# Molecular recognition of ferrous iron transport protein A by a nanobody

The surface covered by the nanobody (VHH) lay on ferrous iron transport protein A from an unclassified Hymenobacter, represented here by a sequence that may be one domain of the protein. It comprised several strands and adjoining loops, where glutamates mingled with aliphatic side chains and accessible backbone.

Target sequence: MRRPTQRLLAELEVGERGTLAAVKDTSAPFLQYLDKVGLPLGATLNVLGRIEFDNSLEVCIDDERTVLLSAEVGRNLFTTEV

Starting nanobody: QVQLVESGGGLVQPGGSLRLSCVASGFAIRSYQTNWFRQAPGKEREFVAGVLARTGITYYADSVKGRFTVSRDDAKNTVYLQMNSLKPEDTGVYYCKRPDRRLRADLWGQGTQVTVSS

Co-folded model of the target and the binder:
């Protein structure tokens, strides 16, 4: 019996990686936002940095593109080990 | 071995300016986030400002926003903190820090003293 360990993206430390496995907020505006920034299920997320005062995350997607995501966004994205 | 070394501290009058340097050895400064912290006597270290690894976005504590500027010179492997309009409450030891849990340890410099006094 093996279950993938899930962590919110906001819970990852700088230098950690995860695969986007699920979305907590399934509202249309949030899903449209994820499409706009290019965050599909199965994407590899590498946390490159965290802004100290608001916990925004610098994240590299699929080792190709780097974006800044808010802490709130990071609390709505479940990741599994890569 | 990897290290960070701060310099540029000193004694300055209120309203004055200083530029601190954080020189990295053993790794490329552009590959990691770099944060500045400061610690006044008898107080905990507090975040001051920083710069993200790839995007290069800079960010600041409210207490220094508009007065302090972070920049990075990849060729010199150095992050700078330009401090303008200094106030007595800016007095403290200033540290640069490289967070990175992948390497299991944040890296800190030794600190440089900044004293703002008339």
């Amino acid at each position: 019996m093996r279950r993938p360990t899930q962590r919110l993206l906001a819970e990852l430390e700088v230098g950690e990686r995860g695969t986007l496995a699920a979305v907590k907020d399934t509202s249309a505006p949030f899903l449209q936002y994820l499409d706009k920034v290019g965050l599909p299920l199965g994407a590899t997320l590498n946390v490159l940095g965290r802004i100290e005062f608001d916990n925004s995350l610098e994240v590299c997607i699929d080792d190709e593109r780097t974006v800044l995501l808010s802490a709130e966004v990071g609390r709505n994205l479940f990741t599994t080990e890569v | 071995q990897v290290q960070l070394v701060e310099s540029g501290g000193g004694l300055v009058q209120p309203g004055g300016s200083l530029r601190l340097s954080c020189v990295a050895s053993g790794f490329a400064i552009r590959s990691y986030q770099t944060n500045w912290f400061r610690q006044a006597p008898g107080k905990e270290r507090e975040f001051v400002a920083g710069v993200l690894a790839r995007t290069g976005i800079t960010y600041y504590a409210d207490s220094v926003k508009g007065r302090f500027t972070v920049s990075r010179d990849d060729a010199k492997n150095t992050v700078y903190l330009q401090m303008n309009s200094l106030k007595p409450e800016d007095t403290g030891v200033y540290y640069c820090k490289r967070p990175d849990r992948r390497l299991r340890a944040d890296l800190w410099g030794q600190g440089t003293q900044v004293t703002v006094s008339s």

Numbering is sequential along each chain and follows no antibody scheme. All structures and binding outcomes were computed, and none was measured. Each variant was made from, and compared with, the template, meaning the best design up to that point.

## The Glu58 strand and its surroundings

The variant R54K + R101V was expected to be a stronger binder and became the template. In CDR2, Lys54 kept the arginine's contact with target Leu48 and its backbone hydrogen bond to target Glu58, and it reached target Thr66, which binder Thr55 no longer touched. In CDR3, Val101 preserved the backbone pairing with target Val14 and the contact with target Glu13, adding target Glu16. Either replacement could have supplied the gain.

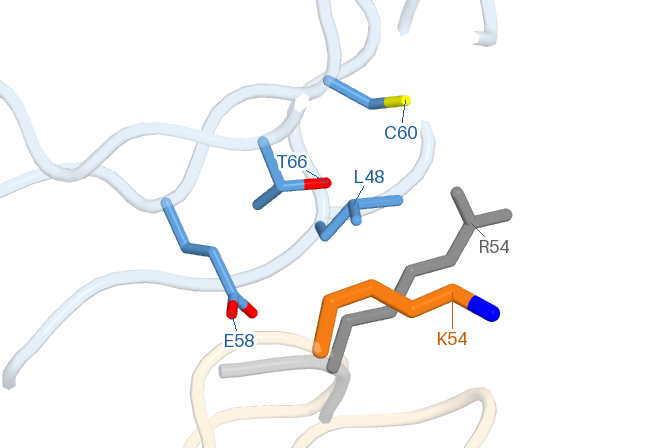
R54K near target Leu48, Glu58 and Thr66, with the old side chain in gray, the new one in orange and target residues in blue. The close-ups each come from a single predicted structure, whose polar contacts are dashed; the text goes by what most predictions agree on, which may be fewer bonds.

With Q33E + K54R, predicted binding was far weaker, and no reliable complex emerged. Binder Gln33, in CDR1, had rested on target Gly49 and hydrogen-bonded to the backbone of target Arg50. Glutamate lacks the amide's ability to donate such a bond, a plausible cause, since binder Arg54 had been accommodated in the starting design.

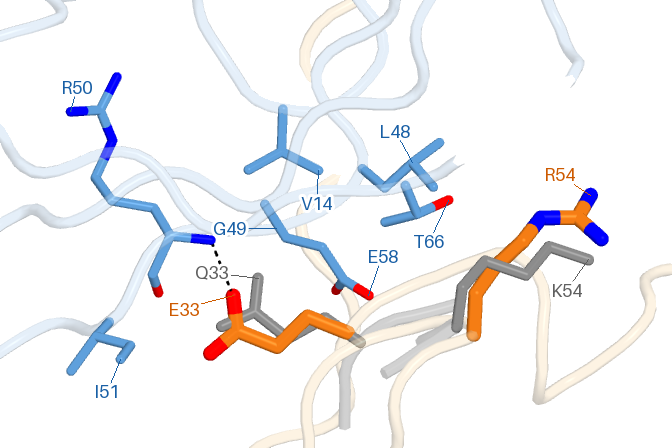
Q33E + K54R beside target Leu48, Gly49, Arg50 and Glu58.

A53I + D100G underperformed badly in silico. Binder Ala53, in CDR2, had bonded to target Glu58 through its backbone, while Asp100, in CDR3, only grazed target Val14 and Gly15. The variant could not be placed with confidence. Isoleucine may have crowded the bond, or glycine may have loosened CDR3.

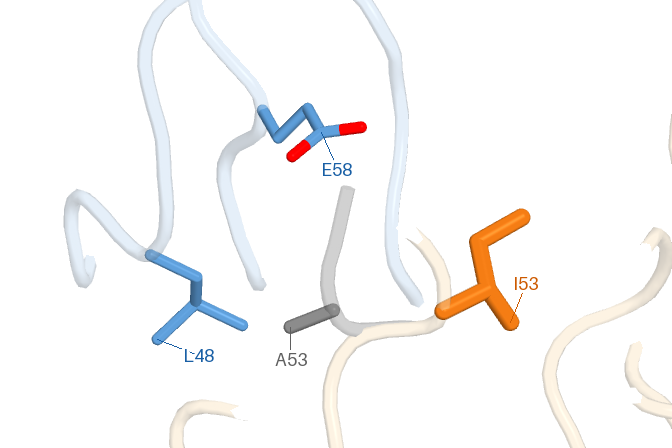
A53I with target Leu48 and Glu58.

For I57Y + R102H, computed binding went down, and the docking became uncertain. Ile57 of CDR2 had made an aliphatic contact with target Leu68, and Arg102 of CDR3 had lain against target Gly15, bonding to its backbone. The rigid rings may have fitted these sites less well, though their effects were not separated.

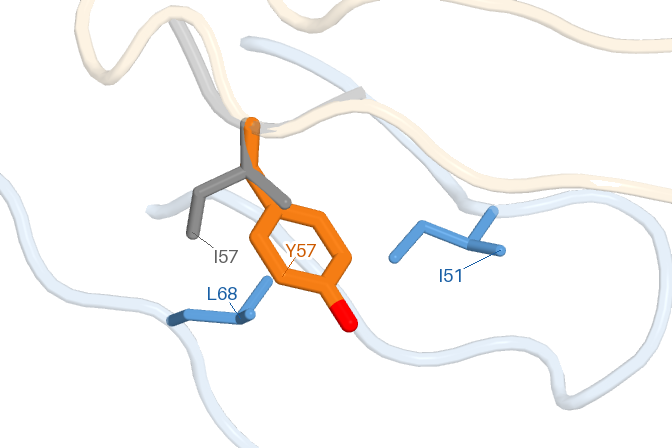
I57Y with target Ile51 and Leu68.

A53S left predicted binding essentially unchanged. The serine retained the backbone bond to target Glu58 and added a side-chain bond, as suits a hydroxyl beside an acidic residue. Binder Arg102, however, stopped packing against target Gly15, which may have offset the benefit. The template kept alanine.

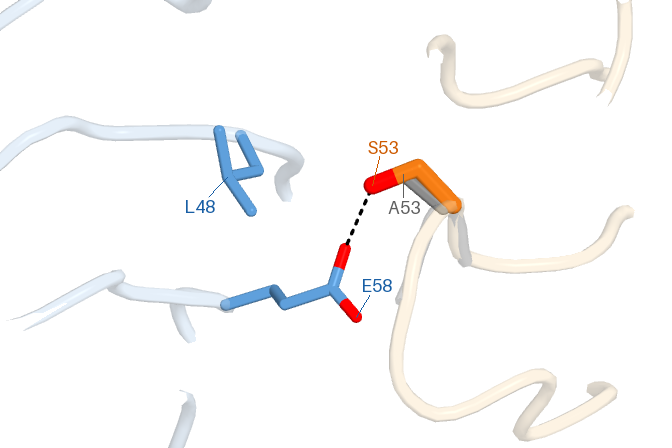
A53S with target Leu48 and Glu58.

T55N + V101I greatly reduced predicted binding and left no dependable binding mode. Binder Thr55, in CDR2, had engaged target Glu58 through backbone, hydroxyl and close packing, a combination asparagine might not reproduce. Isoleucine enlarged binder Val101 beside target Glu13 and Glu16, but the longer arginine had fitted there, making size alone an unlikely explanation.

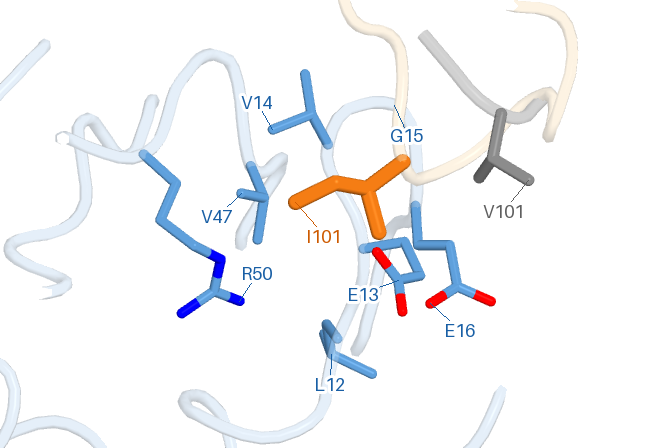
V101I superimposed on the template's pose, near target Glu13, Val14 and Glu16.

Q33G + A53L was expected to be a much weaker binder. Glycine removed the binder side chain that had bonded to target Arg50, while leucine put bulk where binder Ala53 met target Glu58. Either could explain why the prediction settled on no arrangement.

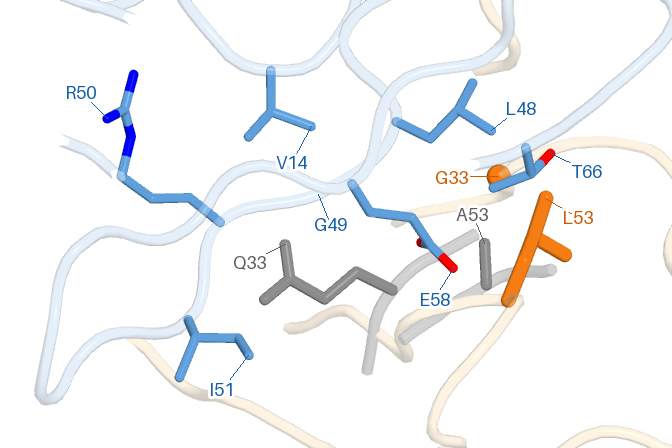
Q33G + A53L among target Gly49, Arg50 and Glu58.

Computed binding fell sharply for T55Y + V101R, whose orientation was unresolved. Binder Arg101 had paired with target Val14 in the starting design, so suspicion rested mainly on Tyr55. Its hydroxyl sits much farther from the backbone than threonine's and probably could not make the same bond to target Glu58.

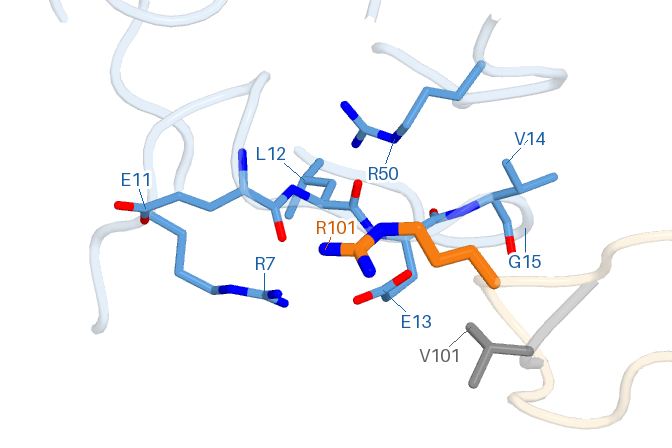
V101R overlaid on the template's pose, near target Glu13, Val14 and Gly15.

## Target Ile51 and the Val14–Gly15 segment

Y59F + R102P made predicted binding far weaker, with no trustworthy complex to inspect. Binder Tyr59, in CDR2, had leaned on target Ile51, and phenylalanine kept the ring while dropping the hydroxyl. Proline was the more drastic replacement, restricting the CDR3 backbone and removing the side chain that bonded to target Gly15. Neither was tested alone.

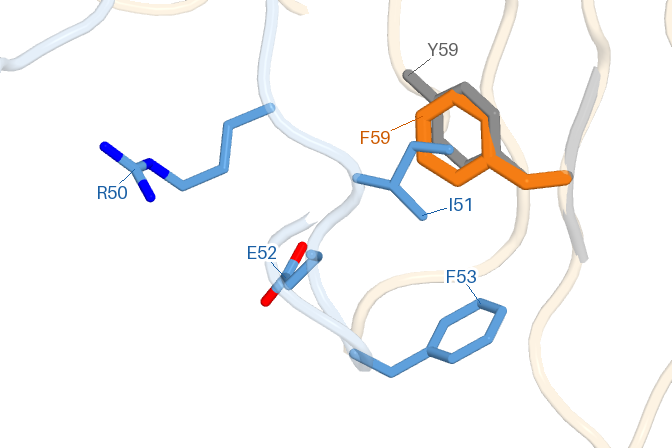
Y59F placed on the template's pose, beside target Ile51, Glu52 and Phe53.

L52R + P99R underperformed by a wide margin in silico and lacked a credible placement. Leu52 of CDR2 had nestled against target Gly49, Ile51 and Glu58, a partly nonpolar site that might not admit a long, charged side chain. Replacing binder Pro99, which only brushed target Val14, could also have changed the shape of CDR3.

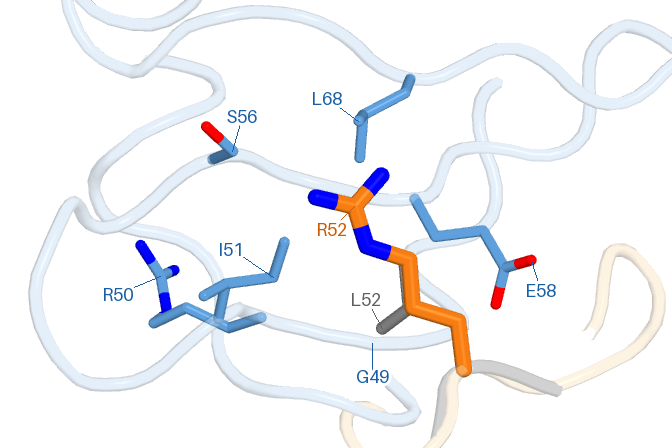
L52R modelled on the template's pose, among target Gly49, Ile51 and Glu58.

R102Y alone sent computed binding steeply down, and the complex was no longer well defined. This isolated the importance of binder Arg102. Its flexible, hydrogen-donating side chain apparently suited the backbone of target Gly15, in an acidic neighborhood, better than an aromatic ring did.

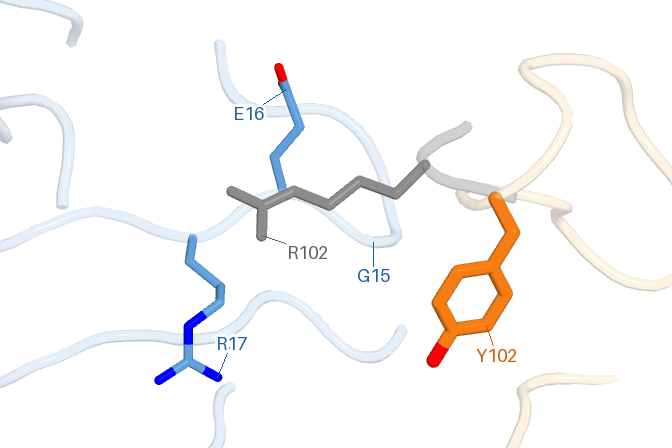
R102Y set onto the template's pose, near target Gly15, Glu16 and Arg17.

## The margins of the interface

Predicted binding was reduced for K54N + G56L, and its geometry was unclear. Asparagine may have been too short to span target Leu48 and Thr66 as binder Lys54 had. Gly56 of CDR2 had scarcely met target Glu58, and a greasy leucine offered little to that acidic residue.

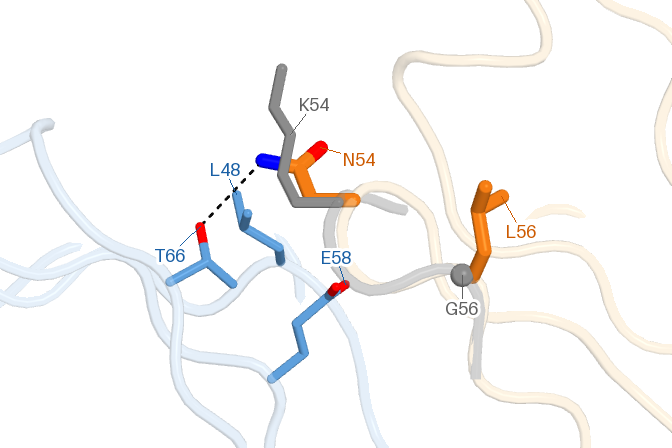
K54N + G56L with target Leu48, Glu58 and Thr66.

D100P gave about the same predicted binding and was not retained. The proline only skimmed target Val14, but contacts shifted around it. Binder Val101 traded packing on target Glu13 for Val14, binder Arg102 paired its backbone with that valine, and binder Thr55 regained target Thr66. Meanwhile, framework Phe47 left target Glu52 and binder Leu52 left target Gly49. Gains and losses seemingly balanced.

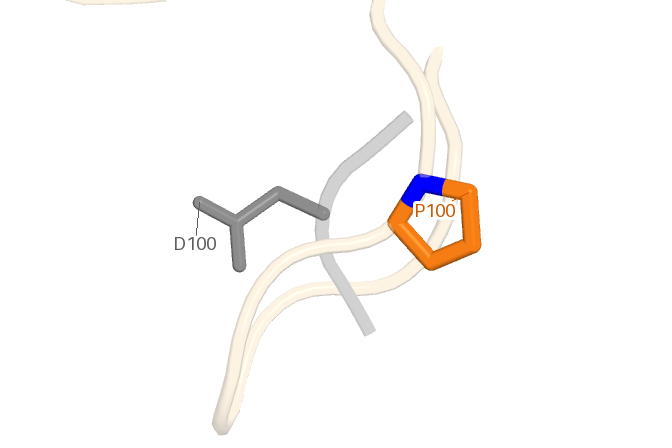
D100P, with the old binder laid onto the new pose and no target residue close enough to draw.

Q33W was expected to bind far more weakly and could not be docked convincingly. The large indole presumably could not take over binder Gln33's fit against target Gly49 and its bond to the Arg50 backbone. As a lone replacement, it showed that this position was sensitive in its own right.

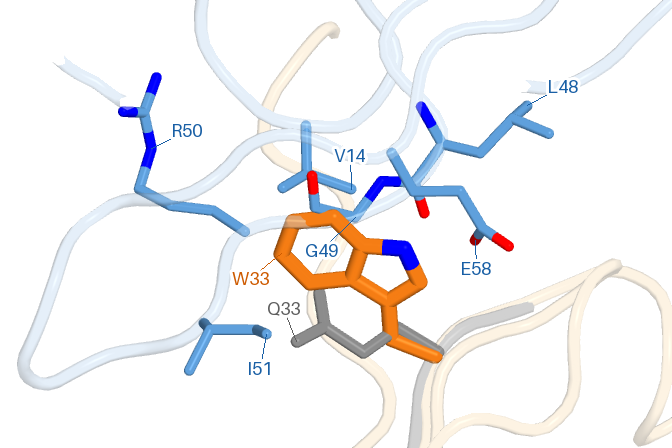
Q33W superimposed on the template's pose, near target Gly49, Arg50 and Ile51.

With N35R, computed binding also dropped greatly, leaving the binding mode undetermined. Asn35 of CDR1 had made only glancing contact with target Glu52. Arginine offered a complementary charge but may have lacked room, something that faint contact could not establish.

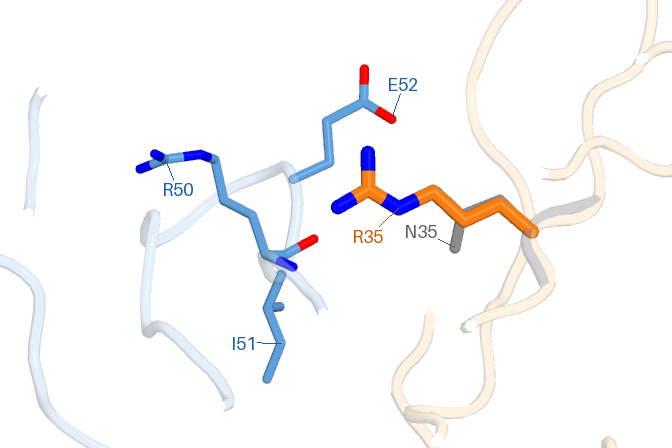
N35R overlaid on the template's pose, near target Arg50, Ile51 and Glu52.

G56R outperformed the template in silico and took its place. Like the glycine, binder Arg56 remained at the fringe of target Glu58, so direct contacts did not explain the gain. Longer-range attraction to the acidic surface was one possibility, and would fit the absence of any gain in the variant carrying Leu56.

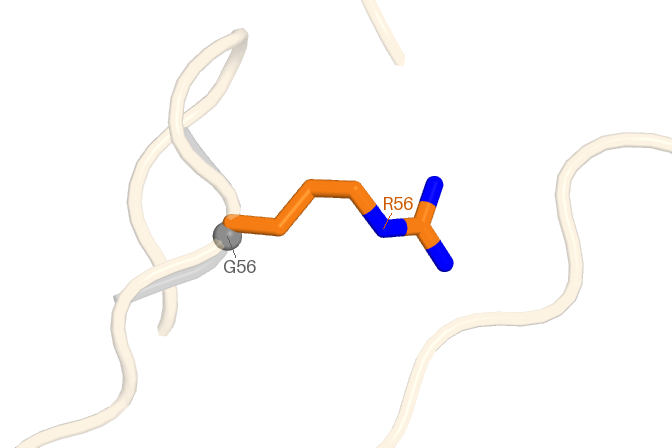
G56R, with no target residue close enough to draw.

## CDR2 at Glu58 and CDR3 at Val14

A53S + D100P improved predicted binding, and both replacements were carried forward. Binder Ser53 again added a side-chain bond to target Glu58, while Pro100 barely reached target Val14. Binder Val101 moved its packing from target Glu13 to Val14, and binder Arg102 gained backbone pairing with that valine and contact with target Glu16. Binder Gln33 lost its packing on target Gly49. Each replacement had been neutral alone on the earlier template, so the benefit may have required their combination, binder Arg56, or both.

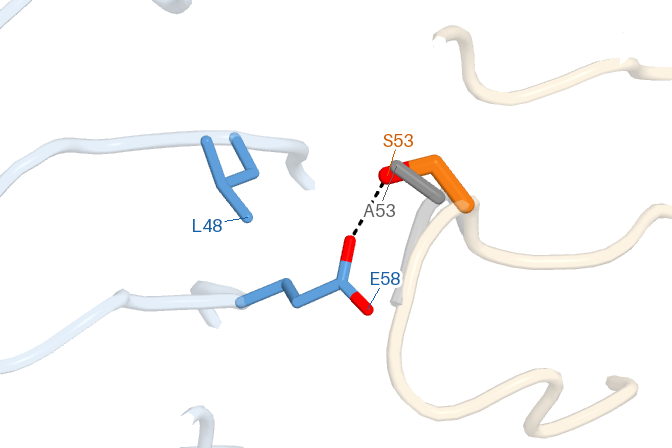
A53S beside target Leu48 and Glu58.

T55K + P100A was expected to be a far weaker binder, and no firm model of its complex resulted. Binder Thr55 had bonded to target Glu58 and fitted against it, Thr66 and Val67. Lysine supplied an opposite charge but probably not that compact fit. Alanine also removed proline's constraint on CDR3, so the loss could not be assigned to either replacement.

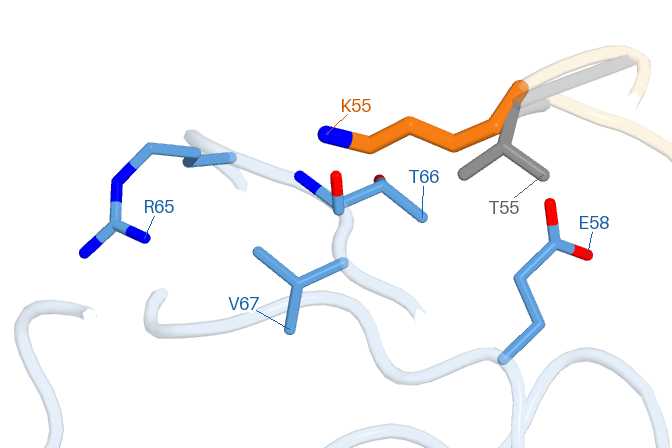
T55K placed on the template's pose, near target Glu58, Thr66 and Val67.

## The interface as a whole

The best design carried A53S + K54 from R54K + G56R + D100P + R101V. Its predicted binding was far stronger than that of the starting nanobody, although the modelled interface was only moderately confident.

Final nanobody: QVQLVESGGGLVQPGGSLRLSCVASGFAIRSYQTNWFRQAPGKEREFVAGVLSKTRITYYADSVKGRFTVSRDDAKNTVYLQMNSLKPEDTGVYYCKRPPVRLRADLWGQGTQVTVSS

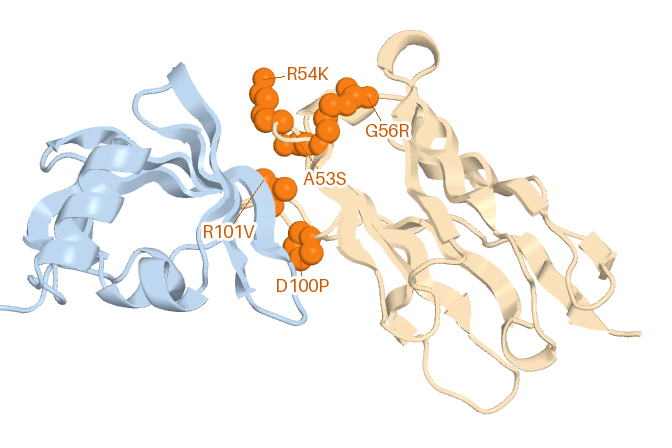
The final complex, with the target in pale blue, the binder in pale orange and side chains differing from the start as orange spheres.

The predictions favored a CDR2 whose backbone at positions 53 to 55 bonded to target Glu58. They preferred a small residue at 53, ultimately serine, with threonine at 55, lysine at 54 across target Leu48 and Thr66, and arginine at the peripheral position 56. Binder Leu52, Ile57 and Tyr59 provided nonpolar cover for target Ile51, Leu68 and Phe53, the last also contacted by framework Phe47, though these positions were never varied alone.

Elsewhere, the models favored binder Gln33 as a partner for the target Arg50 backbone, and a CDR3 presenting Pro100, Val101 and Arg102 toward target Val14 through Glu16. They argued most directly against tryptophan at binder position 33, arginine at 35 and tyrosine at 102. Paired replacements also cautioned against bulk at 53, charge at 52 and giving up Thr55. Positive charge by itself was no guide on this glutamate-bearing surface: the predictions favored it where it appeared to leave the close-fitting hydrogen bonds undisturbed.